Designing an antibody against MLP-like protein 328

How can one antibody cover a surface where acidic side chains, histidines, exposed backbone and nonpolar patches lie side by side? Every polar group it buries must give up water. That is the problem posed by this site, spread over strands, helices and a loop of MLP-like protein 328 (MLP328) from Arabidopsis thaliana.

Target: MATSGTYVTEVPLKGSAEKHYKRWRSENHLFPDAIGHHIQGVTIHDGEWDSHGAIKIWNYTCDGKPEVFKERREIDDENMAVTFRGLEGHVMEQLKVYDVIFQFIQKSPDDIICKITMIWEKQNDDMPEPSNYMKFVKSLAADMDDHVLKA

Starting antibody Fv: VH: EVQLVQSGAEVKKPGSSVKVSCKASGGTFRSYAIGWVRQAPGQGLEWMGGIIPIFGTADYAQKFQGRVTITADESTTTAYMELSGLTSDDTAVYYCAREGDYWYGMDVWGQGTTVTVSS VL: EIVLTQSPDFQSVTPKEKVTITCRASQSIGSYLHWYQQKPDQPPKLLIKYASQSFSGVPSRFSGSGSGTDFTLTINGLEAEDAGTYYCHQSSSLPYTFGPGTKVDIK

Co-folded model of the target and the binder:
């Protein structure tokens, strides 16, 4: 039974990697309007919407349960990747490490991949692995696809 | 049905502190923000700070940073706001309020606690 | 810190007339703008959440609109019980802030 691990998955999306990246990097305030059944709110705790090192608070529904989550993000423009590093929230009662990396990779003019990497460590051996959170973040990427402007 | 019930009115001397309680009932406590909002006589609403109990730490408006301490006790479903170094400018009604299920606006308000600071 | 301004400061309005109150944010807050009504000696009451969504039990004469920096609360057919002070509130960025209020009286 693993106490830490890394999950990796790829979500096929359409359009422009740069526009998808911009949404996740800089435009989290648009998430409730776009995917409001998943994300009900995003509030800036510290920094700006587009700042490396910004701290944001997310209000979301996972498996029918409302949760809250505080993260600090790291921006990697060279690789079109944004990392959400878990600080506090329901997920942090289960996990002492929870880092989620969203990377947007252009495969062809209209086809992209969102590569999602989740780095995790359980609070203790009795906690479940975070497979439900991986399923959740995959659904966010997939459902956001229709709402991003095409290149 | 969520309700917020605050402690009673207080009369304080300048330089002292006041601690107001806000007891929540009828809902989930730990996952929803409790904010503190004050209103001086004839004046508007002023957000002082707030706490999401599961986070265990509070956030404050800059004006009150260093003077206000906001805490939450999950075992009693009670939030507290303590304001120190009182002056006559702190005479106000102090409200606690909770954000709704979807974190859009303060949907439940306490009845208010009048704090009077006089010599 | 995001500053909210409201206009007008005060309105005296004939019953059944339309009331329009504006709120402007110092930077974009998306739709994270909420409206409250406060009657004398009472706590505020939530009317409109998330710019345009009516809170439960709010009469249909109240509506909200706008996004970004410019928001409007409309009372379409003012009733006597609507007298009070109206505040906007943003939850886009901590610290949260309120507008200064708009007082509405019945003529």
């Amino acid at each position: 039974m693993a106490t830490s691990g890394t999950y990796v998955t790829e979500v096929p999306l359409k359009g422009s990697a740069e526009k998808h990246y911009k949404r996740w990097r800089s435009e989290n305030h648009l998430f409730p309007d776009a995917i409001g059944h998943h994300i009900q709110g995003v509030t800036i705790h510290d920094g700006e919407w587009d700042s490396h090192g910004a701290i944001k608070i997310w209000n979301y529904t996972c498996d029918g349960k409302p949760e809250v989550f505080k993260e600090r993000r790291e921006i990697d423009d060279e690789n079109m990747a944004v990392t959400f590093r878990g600080l506090e929230g329901h997920v942090m009662e289960q996990l002492k490490v929870y880092d989620v990396i969203f990377q947007f990779i252009q495969k062809s003019p209209d086809d992209i991949i969102c590569k999602i990497t989740m780095i995790w460590e359980k609070q203790n051996d009795d906690m479940p692995e975070p497979s439900n959170y991986m399923k959740f973040v995959k659904s966010l990427a997939a459902d956001m696809d229709d709402h991003v402007l095409k290149a | 049905e969520v309700q917020l019930v605050q402690s009673g009115a207080e009369v304080k001397k300048p330089g002292s502190s006041v601690k107001v309680s806000c007891k929540a009932s009828g809902g989930t406590f730990r996952s929803y923000a409790i904010g503190w909002v004050r209103q001086a006589p004839g004046q508007g609403l002023e957000w002082m700070g707030g706490i999401i109990p599961i986070f265990g730490t509070a956030d404050y408006a800059q004006k009150f940073q260093g003077r206000v301490t906001i805490t939450a006790d999950e075992s009693t479903t009670t939030a507290y706001m303590e304001l120190s170094g009182l002056t006559s400018d702190d005479t106000a009604v102090y409200y606690c309020a909770r954000e709704g299920d979807y974190w859009y606006g303060m949907d439940v308000w306490g009845q208010g606690t009048t704090v009077t600071v006089s010599s | 810190e995001i500053v909210l301004t409201q206009s007008p400061d005060f309105q005296s309005v004939t019953p059944k007339e339309k009331v329009t109150i504006t709120c402007r944010a110092s930077q974009s807050i998306g739709s994270y703008l909420h409206w409250y009504q406060q009657k004398p000696d009472q706590p505020p009451k939530l009317l409109i959440k998330y710019a345009s969504q009516s809170f439960s039990g709010v009469p249909s004469r109240f509506s909200g609109s706008g996004s970004g920096t410019d928001f409007t609360l409309t009372i379409n057919g003012l009733e006597a019980e609507d007298a009070g002070t109206y505040y906007c509130h943003q939850s886009s960025s901590l610290p949260y802030t309120f507008g200064p209020g708009t007082k509405v009286d019945i003529k």

All structures and outcomes here are computed predictions, with nothing measured in a laboratory. Antibody residues are marked HC (heavy chain) or LC (light chain) and numbered sequentially along each chain; unmarked residues belong to the target. Each round modifies the running best, initially the starting design.

Round 1 makes HC Arg30→Ser, HC Phe55→Trp and LC Tyr32→Ser. The arginine forms a salt bridge with Glu93. The phenylalanine lies against Ile57, Val68, Phe69, Lys70, Glu88 and Gly89. The tyrosine touches His29 and Pro32 and hydrogen-bonds to Val42's backbone. Is this variant predicted to bind more strongly?

Result: No, far more weakly. It has no reliable modelled placement, so we cannot read new contacts or blame one change.

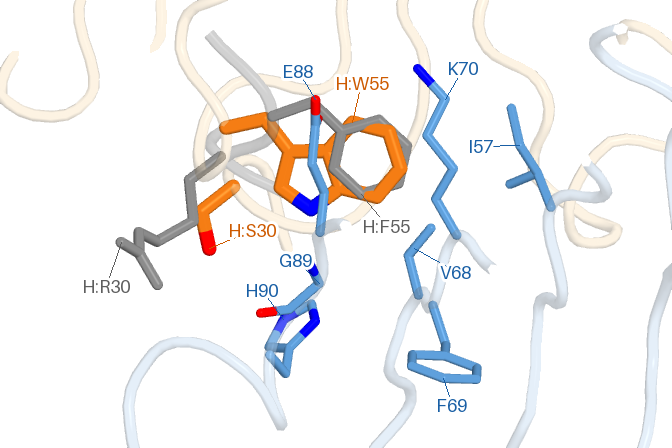
HC Phe55→Trp and HC Arg30→Ser near Ile57, Phe69 and His90, with old side chains gray, new ones orange and target residues blue. Throughout, dashed lines are the polar contacts of just the one model drawn; the discussion ignores those that don't recur across predictions.

Round 2 tries HC Phe55→Tyr at that same strand patch, again with HC Arg30→Ser and LC Tyr32→Ser. Do we expect a poorer binder than the running best?

Result: Yes, a far poorer predicted binder, again with an uncertain position. The added hydroxyl may fit badly, or the accompanying changes may be responsible.

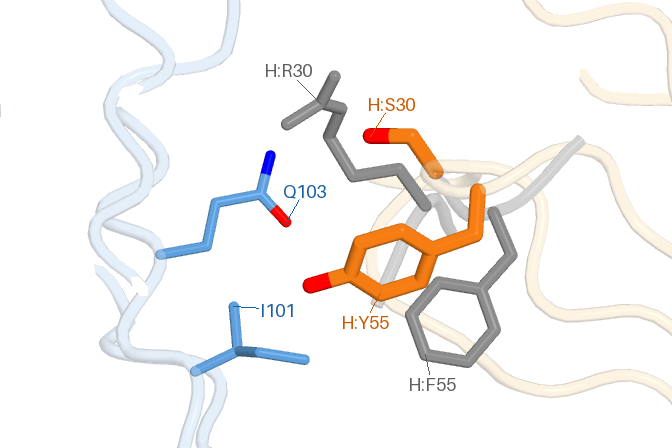
HC Phe55→Tyr and HC Arg30→Ser with Ile101 and Gln103, the old binder overlaid on the new pose.

Round 3 pairs HC Ile54→Met with HC Phe55→Arg in CDR-H2. The isoleucine rests against His90 and Glu93, beside the phenylalanine's patch. Is this a gain, a loss or neutral for predicted binding?

Result: A large loss. No dependable pose emerges. Replacing a flat ring with a flexible, charged chain plausibly suits the nonpolar Ile57 and Val68 poorly, though the methionine could contribute.

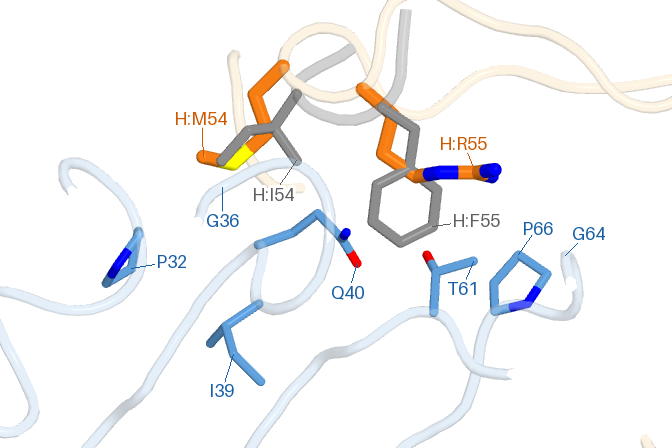
HC Phe55→Arg and HC Ile54→Met with Pro32, Gln40 and Pro66, the old binder overlaid on the new pose.

Round 4 combines HC Arg30→Ser, at the Glu93 salt bridge, with HC Gly50→Trp, at a CDR-H2 position lacking stable contact. Is the modelled effect on affinity enhancing, neutral or detrimental?

Result: Enhancing, and this becomes the running best. The tryptophan meets Ile57, while the serine only grazes His90. LC Tyr96 gains a hydrogen bond to Thr43, and HC Ser31 loses its bond to His90. Added nonpolar burial may outweigh the missing salt bridge.

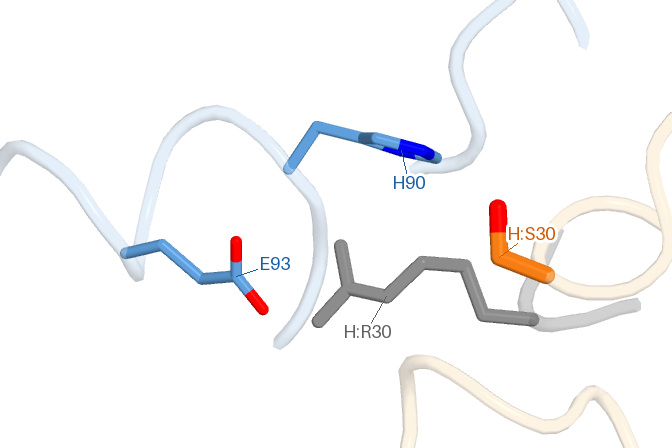
HC Arg30→Ser beside His90 and Glu93.

Round 5 makes HC Trp50→Gly, LC Tyr32→Ser and LC Leu94→Tyr. The tryptophan covers Ile57, and the existing tyrosine now bonds to the backbones of His29 and Val42. The CDR-L3 leucine touches His45 and pairs backbones with Ile44. Do we lose affinity?

Result: Yes, predicted affinity falls. LC Tyr94 keeps the backbone bond and contacts Thr43, His45 and Ile57, but the glycine and serine hold nothing steadily. The new packing apparently cannot replace the rings removed.

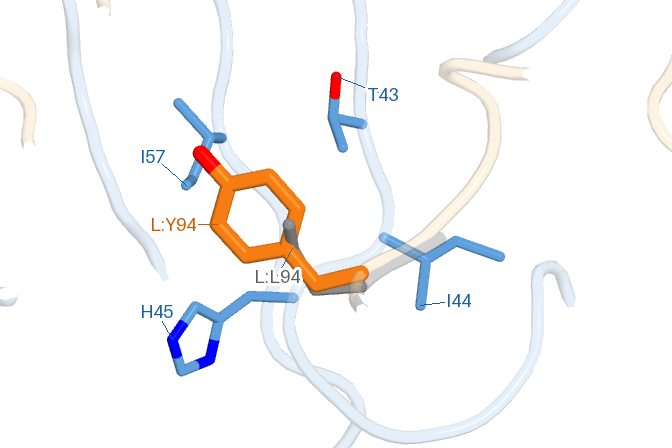
LC Leu94→Tyr with Thr43, Ile44, His45 and Ile57.

Round 6 brings HC Phe55→Leu, HC Thr57→Tyr and HC Tyr104→Leu. The phenylalanine occupies its strand patch, the threonine brushes Glu88, and the CDR-H3 tyrosine skims Pro32 and Gln40. Is stronger binding predicted?

Result: No, much weaker binding, without a trustworthy pose. Nonpolar character alone may be insufficient at HC 55, but the other changes cloud that inference.

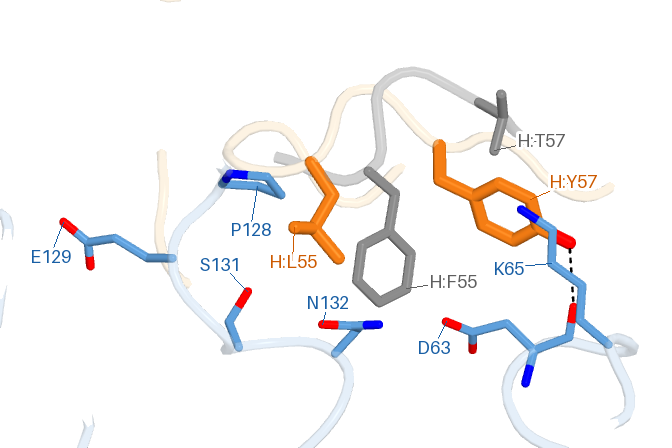
HC Phe55→Leu and HC Thr57→Tyr with Asp63, Lys65 and Glu129, the old binder overlaid on the new pose.

Round 7 joins HC Ser31→Asp, where serine lightly touches Val68, with HC Trp50→Gly and LC Tyr32→Ser, whose rings meet Ile57 and His29 respectively. Is this a poorer binder?

Result: Yes, it is predicted to be poorer. Neither aspartate nor glycine finds a steady partner, and the new serine just brushes Val42. LC Ser31 gains a hydrogen bond to Asp33 as LC Tyr50 loses one. The missing rings are again plausible causes.

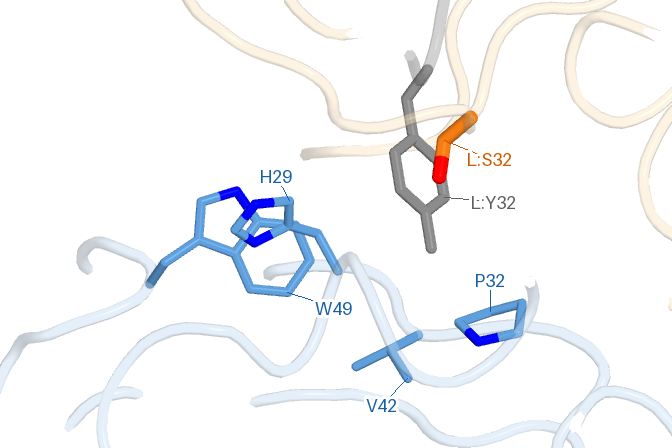
LC Tyr32→Ser with His29, Pro32, Val42 and Trp49.

Round 8 repeats HC Trp50→Gly and LC Tyr32→Ser, adding LC Gln53→Arg at a CDR-L2 position without lasting contact. Gain, loss or neutral?

Result: A large loss in predicted binding. The arginine forms a salt bridge with Asp33, but hydrogen bonds from LC Tyr50 to Asp33 and LC Tyr96 to Thr43 disappear, along with the replaced rings' contacts. A new charge pair does not guarantee a better interface.

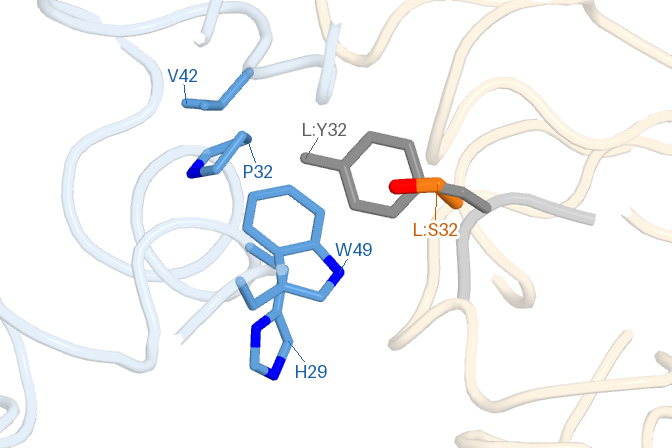
LC Tyr32→Ser beside His29, Pro32, Val42 and Trp49.

Round 9 combines HC Trp50→Gly and LC Tyr32→Ser with HC Glu99→Gln, where the CDR-H3 glutamate has no regular target partner. How should we classify the effect on affinity?

Result: Detrimental, as computed. None of the new residues engages the target steadily. Every variant with this glycine and serine pair also loses HC Phe55's contact with Phe69, suggesting that one or both removed rings help seat the wider interface.

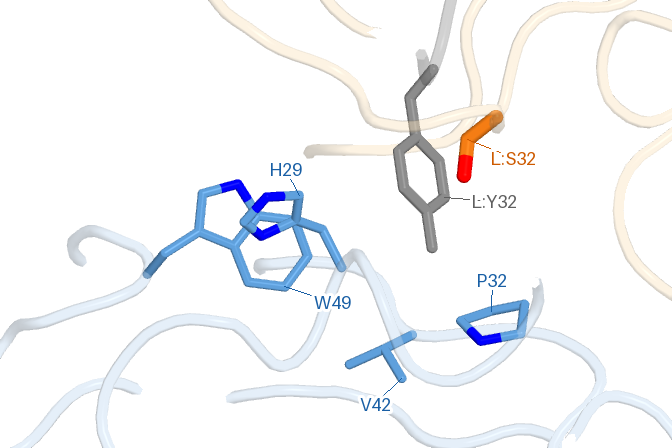
His29, Pro32, Val42 and Trp49 around LC Tyr32→Ser.

Round 10, still building on round 4, makes HC Ser30→Arg, HC Glu99→Phe and LC Ser93→Arg. The first serine grazes His90, the glutamate lacks steady contact, and the second serine touches Ile44. Do we lose affinity?

Result: No, we gain predicted affinity, and all these changes carry forward. HC Arg30 again pairs with Glu93, and HC Ser31 regains its His90 bond. LC Arg93 keeps the Ile44 contact, bonds to Gly47's backbone and forms a salt bridge with Glu48. Charge matching likely helps; contacts cannot explain any contribution from HC Phe99, which has no stable target partner.

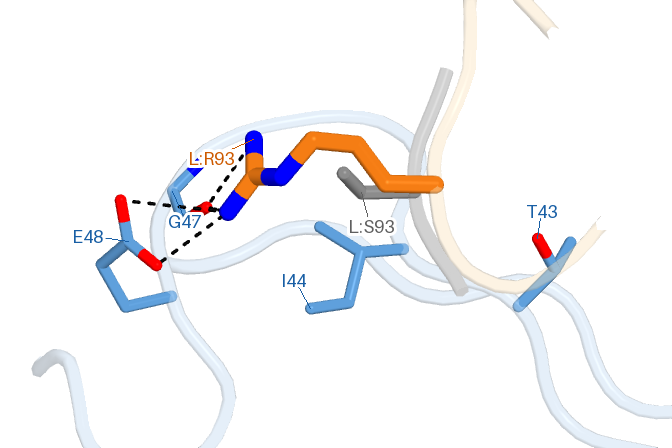
LC Ser93→Arg with Thr43, Ile44, Gly47 and Glu48.

Round 11 makes HC Ser31→Thr, HC Tyr104→Trp and LC Ser31→Lys. The HC serine bonds to His90, the tyrosine skims Pro32 and Gln40, and the LC serine holds nothing steadily. Is tighter binding predicted?

Result: Yes, giving a new running best. Threonine keeps the His90 bond and adds packing, tryptophan lies against Gln40 and bonds to its backbone, and lysine forms a salt bridge with Asp33. Closer fit and charge pairing could both contribute.

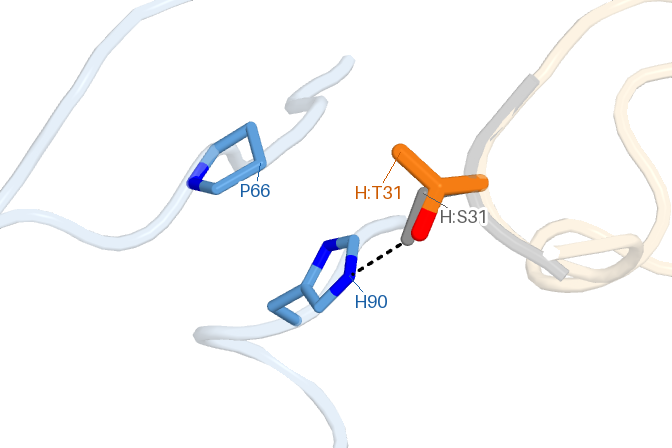
HC Ser31→Thr with Pro66 and His90.

Round 12 tests HC Trp103→Arg alone. This CDR-H3 ring contacts Gly41, Ile57, Asn59 and Val68, hydrogen-bonding to Asn59. Is the variant a poorer binder?

Result: No, it is predicted to be about equivalent, and the running best stays. Arginine only brushes Pro32, Asp33 and Gln40. HC Phe55 loses Phe69, but HC Ile54 reaches Gly89 and HC Gly56's backbone bonds to Glu88, so a rearrangement may compensate.

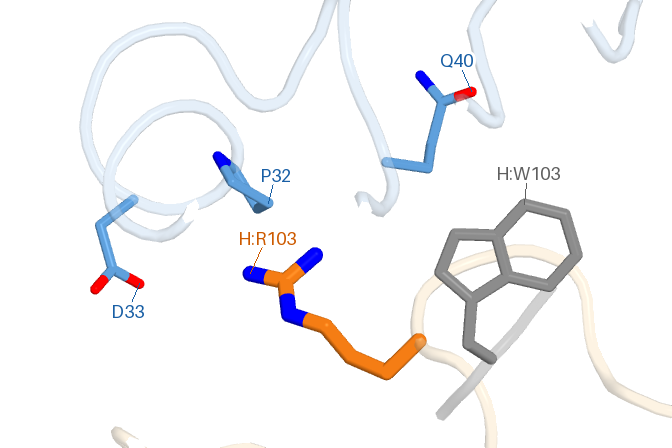
HC Trp103→Arg with Pro32, Asp33 and Gln40, the old binder overlaid on the new pose.

Round 13 tests HC Trp104→Thr, replacing the ring that lies against Gln40 and bonds to its backbone. Would you call it gain, loss or neutral?

Result: A loss in modelled binding. Threonine makes no lasting contact, although the backbones of HC Asp101 and HC Tyr102 gain bonds to Asn59. The short side chain probably lacks the ring's reach and surface.

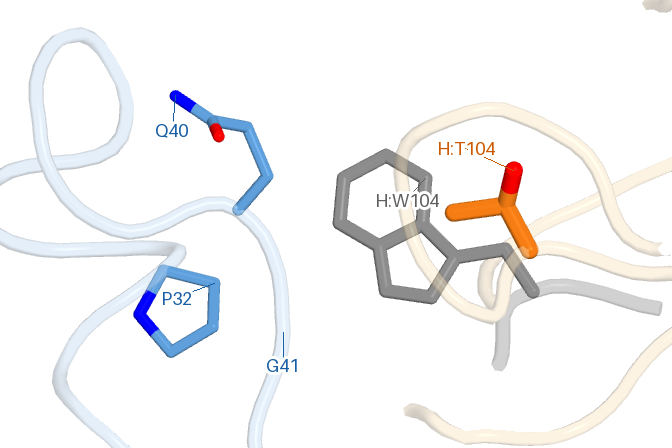
HC Trp104→Thr with Pro32, Gln40 and Gly41.

Round 14 pairs HC Tyr102→Ser with LC Gly30→Tyr. The existing tyrosine touches Gln40, while the CDR-L1 glycine has no steady partner. Enhancing, neutral or detrimental?

Result: Enhancing for predicted affinity, and both changes are kept. Serine still touches Gln40. The new tyrosine covers His29 and Leu30 and hydrogen-bonds to Asp33, while LC Tyr32 loses its Val42 bond. A hydroxyl-bearing ring plausibly suits this mixed helical surface, though neither change is tested alone.

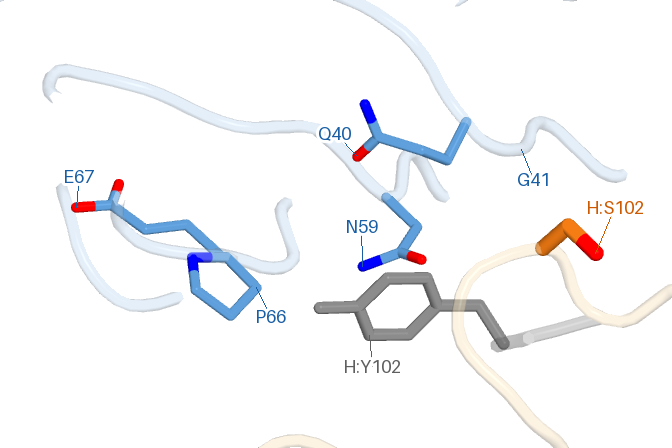
HC Tyr102→Ser with Gln40, Asn59 and Pro66.

The round 14 design is the best overall, predicted to bind far better than the start.

Final design: VH: EVQLVQSGAEVKKPGSSVKVSCKASGGTFRTYAIGWVRQAPGQGLEWMGWIIPIFGTADYAQKFQGRVTITADESTTTAYMELSGLTSDDTAVYYCARFGDSWWGMDVWGQGTTVTVSS VL: EIVLTQSPDFQSVTPKEKVTITCRASQSIYKYLHWYQQKPDQPPKLLIKYASQSFSGVPSRFSGSGSGTDFTLTINGLEAEDAGTYYCHQSSRLPYTFGPGTKVDIK

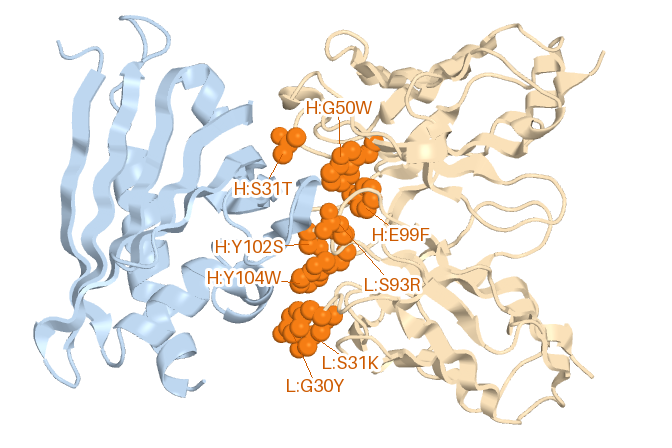
The whole final complex, with the target pale blue, the binder pale orange and side chains differing from the start as orange spheres.

What, then, does this target want? The predictions favor positive side chains facing its acids: HC Arg30 at Glu93, LC Lys31 at Asp33 and LC Arg93 at Glu48. They favor rings on its strands and helices: HC Phe55 on the patch around Val68, LC Tyr30 and LC Tyr32 at His29, and HC Trp104 near Pro32 and Gln40. Of these, only HC Trp104 is supported by an isolated change. HC Thr31 supplies a hydroxyl for His90, and the CDR-L3 backbone bonds to Thr43 and Ile44.

The predictions argue against replacing HC Phe55, shrinking HC Trp104 to threonine, or removing HC Trp50 and LC Tyr32 together. Contacts alone are an imperfect guide: HC Trp103 touches a broad stretch of the target, yet arginine there is predicted to serve about as well.